Changes to a minibinder against a DUF4145 domain-containing protein

The target was a DUF4145 domain-containing protein from Pseudanabaena, with the sequence: MATNLPVSHYREVAKNVAEHSGWRFLLITGEDATPIAEEDIPDHKLTQSQILHRKERIAKLISIGEHEAAFLSLWIFAEILMRRHARHKLIPIDRLPTILMINHLHDQLGISNHQFERAIALNEIRNRVAHGFPVKSIKLNDAIERLLNLVDEFISMQT

The starting binder was: SKKFIGILMERKNKDGSIEWIYMYVDKKGKIRVAKSKGIDKKEAKKIIKLMRPLINALLEAQQ

All complexes described here were modelled, and the binding outcomes are predictions drawn from them, not measurements.

The first mutant, F4→Q/L8→T/E60→Q, ranked far lower than the starting design. Binder L8, in the first strand, had paired its backbone with target L26 and packed against target L26, I28 and L100. The mutant had no reliable pose, but a smaller, polar threonine would plausibly cover this hydrophobic patch poorly. Binder F4 and E60 had only grazed the target.

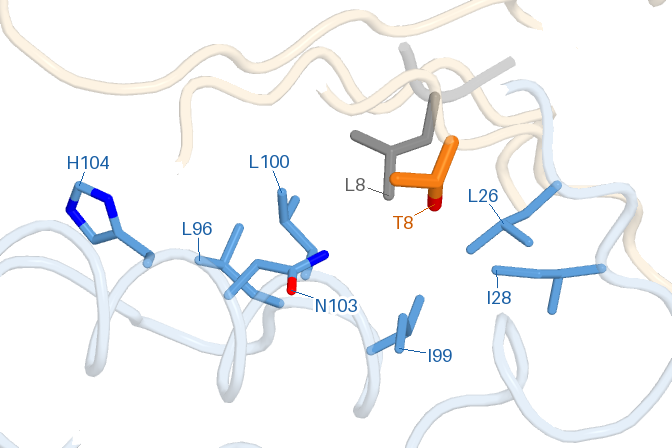
L8→T near target L26, I28 and L100, with the old side chain gray, the new one orange and target residues blue. These views use one predicted model apiece and draw its polar contacts as dashes; the description keeps to bonds found in a majority of the models.

The changes E19→F/W20→N/I47→Y were predicted to weaken binding. Binder E19 in the second strand and I47 in the helix had both lain against target W23, while binder W20 had rested on target P92. No dependable complex emerged. Crowding around W23 and loss of the ring against P92 were both possible causes.

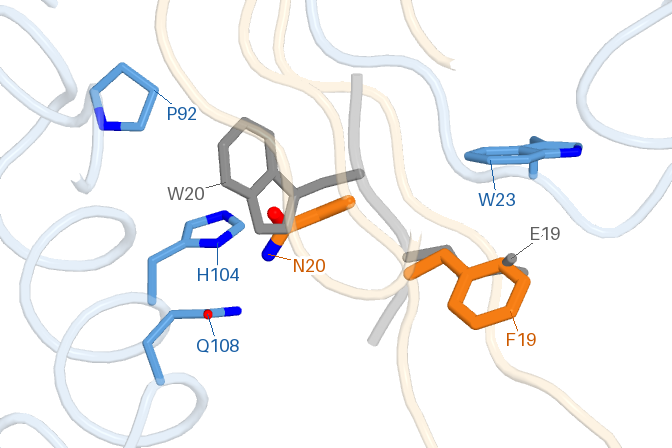
W20→N and E19→F, overlaid on the earlier pose, near target W23 and P92.

K12→E/Y24→R/I47→L scored far above the starting design. In the binder's second strand, Y24 had made no lasting contact, whereas arginine formed salt bridges with target E66 and E68, its positive charge complementing the acidic pair. Binder L47 packed on target W23 as isoleucine had, and position 12 stayed uninvolved. The pose also shifted, bringing binder K3 against target H131 and F4 against target A69, while binder L8 left target L100. The salt bridges were the likeliest source of the gain, although no change was tested alone. This mutant became the current lead.

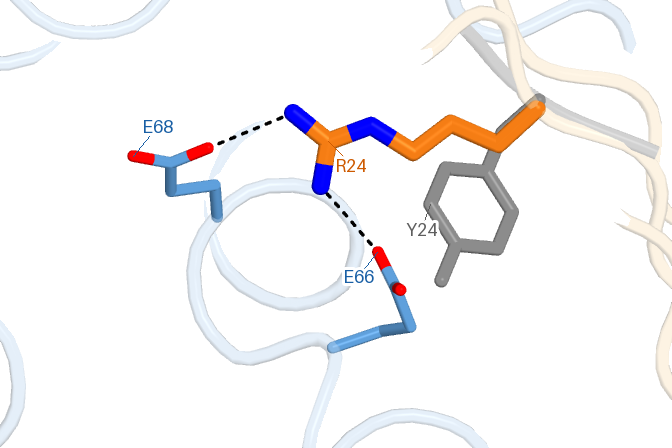
Y24→R beside target E66 and E68, with the old binder overlaid on the new pose.

With I7→V/L8→I/Y22→A, the modelled interaction got much weaker. In the current lead, binder Y22 reached from the second strand to target L61, I64, E66 and A69, hydrogen bonding to E66. Alanine could supply neither the broad ring nor the hydroxyl. Binder I7 and L8 had touched target Y10 and R57, respectively, and may also have mattered, since the mutant's placement was uncertain.

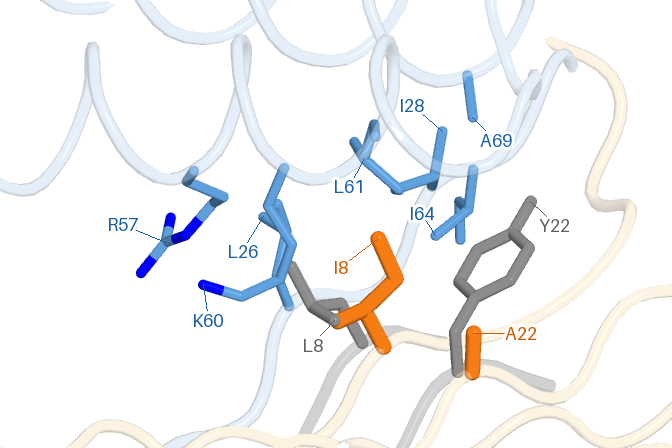
L8→I and Y22→A, overlaid on the earlier pose, near target R57, L61, I64 and A69.

The mutant F4→P/L47→I/P53→K ranked lower than the current lead. Binder F4, in the N-terminal loop, had nestled among target I28, E68, A69, L72 and A130, with backbone hydrogen bonds to target T29, G30 and A130. Proline, lacking both the aromatic ring and an amide hydrogen, packed only on target G132 in a shifted pose. Binder I47 stayed on target W23 and K53 reached target Y10, which apparently did not compensate.

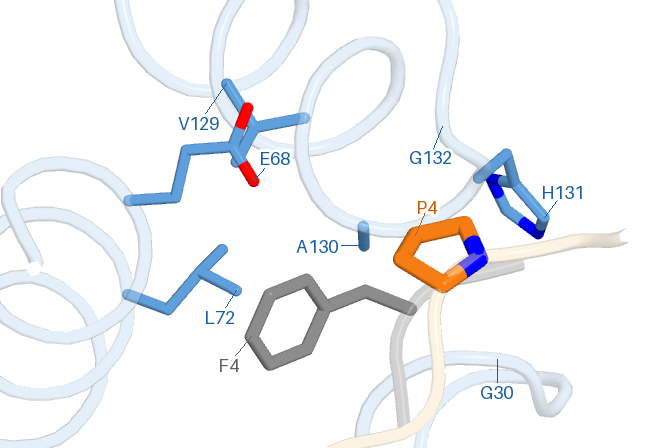
F4→P near target G30, L72, A130 and G132.

L8→N/R11→Y/E19→N/M51→I was computed to be strongly unfavorable. Binder N8 kept the backbone pairing with target L26 but traded target R57 for L100 and a hydrogen bond to H104. Binder Y11 preserved arginine's contacts, N19 nearly lost target W23, and I51 kept target F25 but not Y10. The pose moved and binder F4 left target I28, suggesting that the new hydrogen bond came with poorer seating overall.

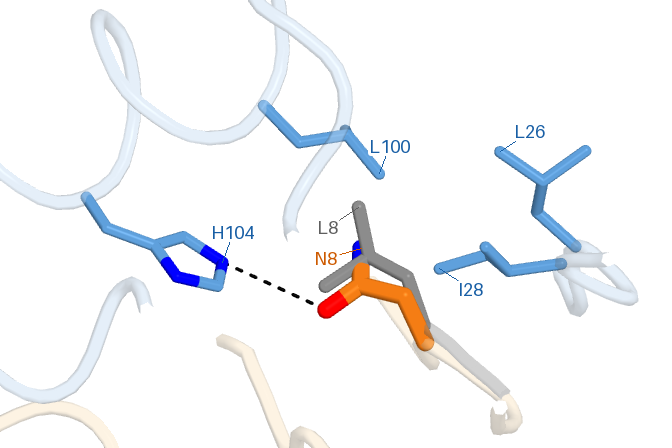
L8→N near target L26, L100 and H104, with the old binder overlaid on the new pose.

Binding was predicted to weaken sharply with G6→M/R11→D/Y22→V. Binder M6 retained its backbone bond to target I28 and added packing there, while D11 kept target W23 but lost G22. Binder V22 made none of the tyrosine's contacts around target L61, I64 and E66. As with alanine earlier, a short side chain seemed unable to span the gap to this surface.

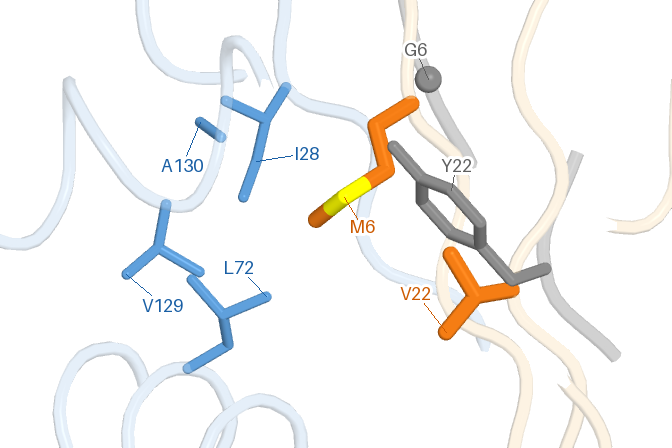
G6→M and Y22→V with target I28, L72 and A130, the old binder overlaid on the new pose.

R24→F/M51→Q/L54→S fell far below the current lead in the ranking. Phenylalanine removed the charge that binder R24 had offered target E66 and E68. In the binder helix, M51 had packed on target Y10 and F25, and L54 on target H9, Y10 and V13, a largely nonpolar face less suited to glutamine and serine. Without a trustworthy pose, these likely costs could not be separated.

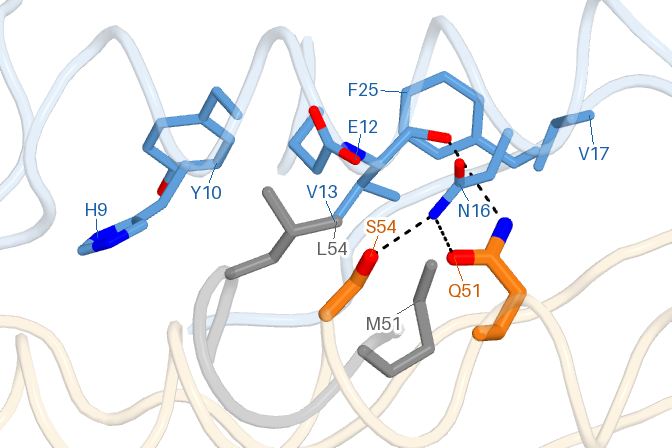
L54→S and M51→Q near target H9, Y10, V13 and F25.

For K3→I/L8→E/M9→V/M51→E, the modelled interaction became far weaker. Isoleucine could not keep binder K3's salt bridge with target E31. Valine shortened binder M9, which had lain on target W23 and F25, and glutamates replaced the nonpolar side chains that had met target R57, Y10 and F25. The complex was too uncertain to interpret, though a charge against aromatic rings was probably costly.

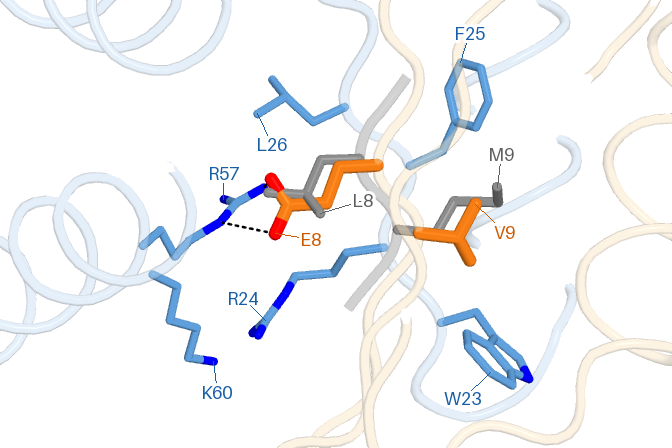
L8→E and M9→V near target W23, F25, L26 and R57.

The changes L8→W/M9→W/E10→D/A34→Q were predicted to strengthen binding. Binder W8 extended leucine's contact with target R57 to K60 and L61; an indole can lie along the hydrocarbon stems of basic residues. On the strand's other face, binder W9 added target A14 and V17 to methionine's W23 and F25. Binder D10 exchanged salt bridges with target R57 and K60 for one with R24, and Q34 packed on target I64. Broader packing plausibly helped, though the credit was shared. All of these changes were carried into the new current lead.

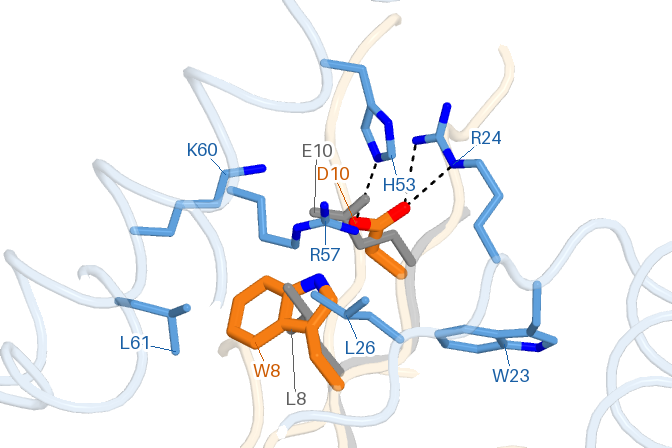
E10→D and L8→W near target R24, H53, R57, K60 and L61.

F4→M/W8→Q/R11→K/E12→N scored far below this lead. The changes removed aromatic rings from binder F4, which packed around target L72 and A130, and from W8, which covered target R57, K60 and L61. No convincing pose was found, but flexible, narrower side chains probably filled these sites less well. Binder R11 had touched target W23, and E12 very little.

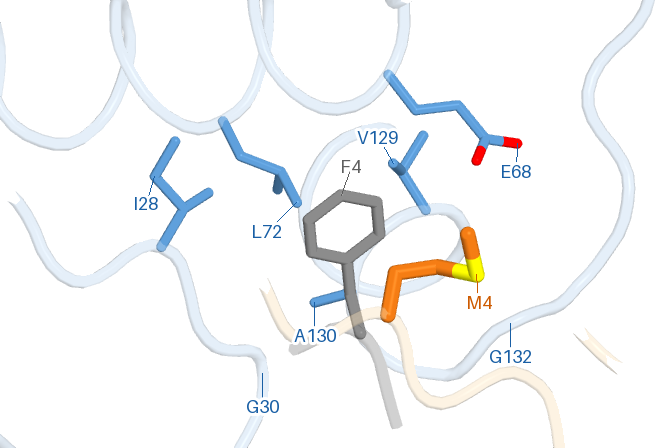
F4→M, overlaid on the earlier pose, near target I28, L72 and A130.

The combination F4→N/E12→I/E60→R was computed to be highly unfavorable. Binder E12 and E60 had been peripheral, so suspicion fell on position 4, where a small polar amide would suit target I28, A69 and L72 poorly. This remained an inference, as the mutant had no well-defined placement.

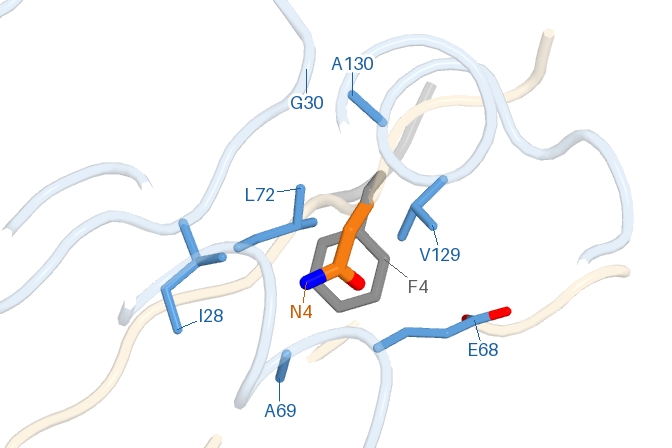
F4→N, overlaid on the earlier pose, near target I28, A69 and L72.

K2→H/R11→K/I18→V/E19→R ranked much lower than the current lead. Binder R11 and E19 had flanked target W23, whereas K2 and I18 had only brushed the target. The model gave no firm pose, and the old contacts did not clearly explain so large a drop.

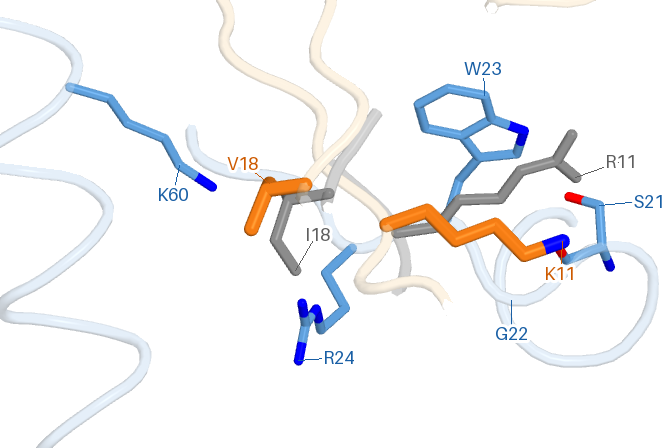
R11→K and I18→V, overlaid on the earlier pose, near target W23, R24 and K60.

Predicted binding weakened greatly with D10→T/I39→R/L58→P/E60→Q. Threonine lacked the charge with which binder D10 had paired with target R24, beside a hydrogen bond to target H53. Arginine replaced binder I39, a nonpolar neighbor of target W23, and proline at position 58 may have disrupted the binder helix. Any of these might explain why no credible complex formed.

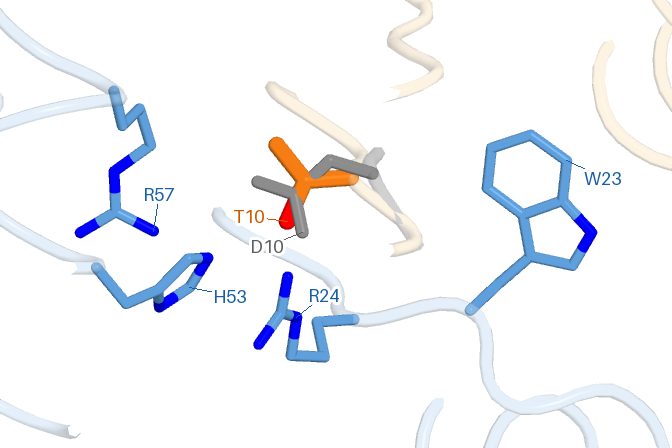
D10→T, overlaid on the earlier pose, near target R24 and H53.

The mutant K3→I/F4→P/D10→E scored well below the current lead, a large drop. Binder I3 lost the salt bridge to target E31, and P4 merely skimmed the site that phenylalanine had filled. Binder E10 kept the backbone bond to target R24 but lost the side-chain interactions with R24 and H53. Since an earlier lead had carried glutamate there, the loosened N-terminal loop seemed the more likely cause.

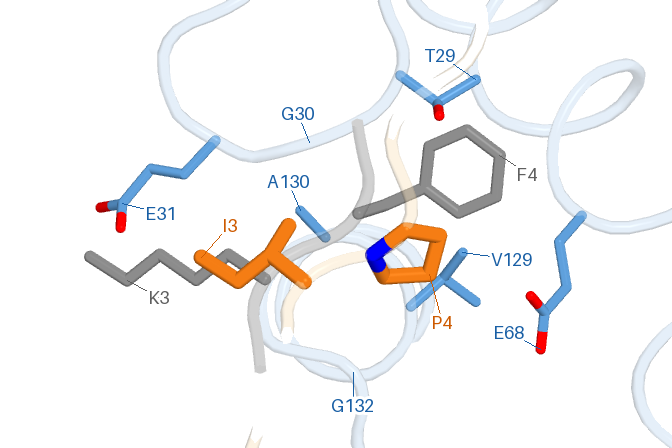
F4→P and K3→I near target G30, E31 and A130.

I7→M/W8→Y/P53→W/A61→F made the modelled interaction considerably weaker. Binder M7 still packed on target F25 and L27, and binder W53 and F61 gained contacts with target Y10 and P6. Binder Y8, however, kept target R57 while losing K60 and L61. This suggested that the reach of tryptophan mattered beyond aromaticity alone, although the added helix bulk could also have hurt.

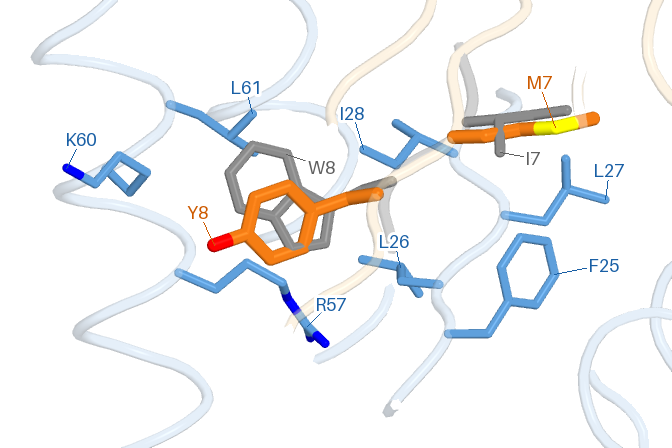
W8→Y and I7→M near target F25, L27, R57, K60 and L61.

P53→Q/L54→M/E60→V ranked about level with the current lead, which was retained. Binder M54 packed on target Y10 and F25 just as leucine had. Binder Q53 reached target Y10 and V60 reached target N4, while the N-terminal loop lost contacts with target G30. The small gains and losses may have cancelled.

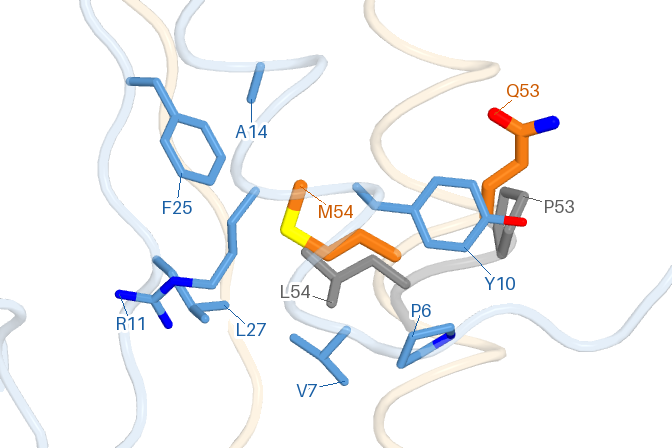
L54→M and P53→Q near target V7, Y10 and F25.

The best design combined K12→E/Y24→R/I47→L with L8→W/M9→W/E10→D/A34→Q. It ranked far above the start, with a confidently predicted interface, and its sequence was: SKKFIGIWWDRENKDGSIEWIYMRVDKKGKIRVQKSKGIDKKEAKKLIKLMRPLINALLEAQQ

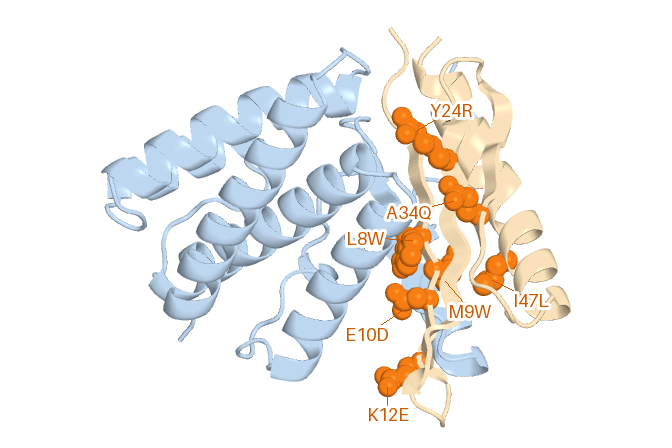
The final complex, with the target pale blue, the binder pale orange and side chains differing from the start as orange spheres.

The predictions favored a binder strand paired through positions 6, 8 and 10 with target I28, L26 and R24. Along it they favored tryptophan at 8 over target R57, K60 and L61, tryptophan at 9 against target A14, V17, W23 and F25, and an acid at 10 near target R24 and H53. In the binder's N-terminal loop, the preferred residues were lysine at 3 beside target E31 and phenylalanine at 4 against target I28, A69 and L72. The second strand did best with tyrosine at 22 across target L61, I64 and E66, and arginine at 24 facing target E66 and E68. Nonpolar helix residues at 47, 51 and 54 covered target W23, F25 and Y10.

Because changes always came in groups, these preferences were inferred. The models argued against proline or polar residues at binder position 4, smaller side chains at 8 and 22, loss of charge at 3, 10 or 24, and polar replacements at 51 and 54. Extra contacts at the edge of the interface did not appear to make up for losses at these positions.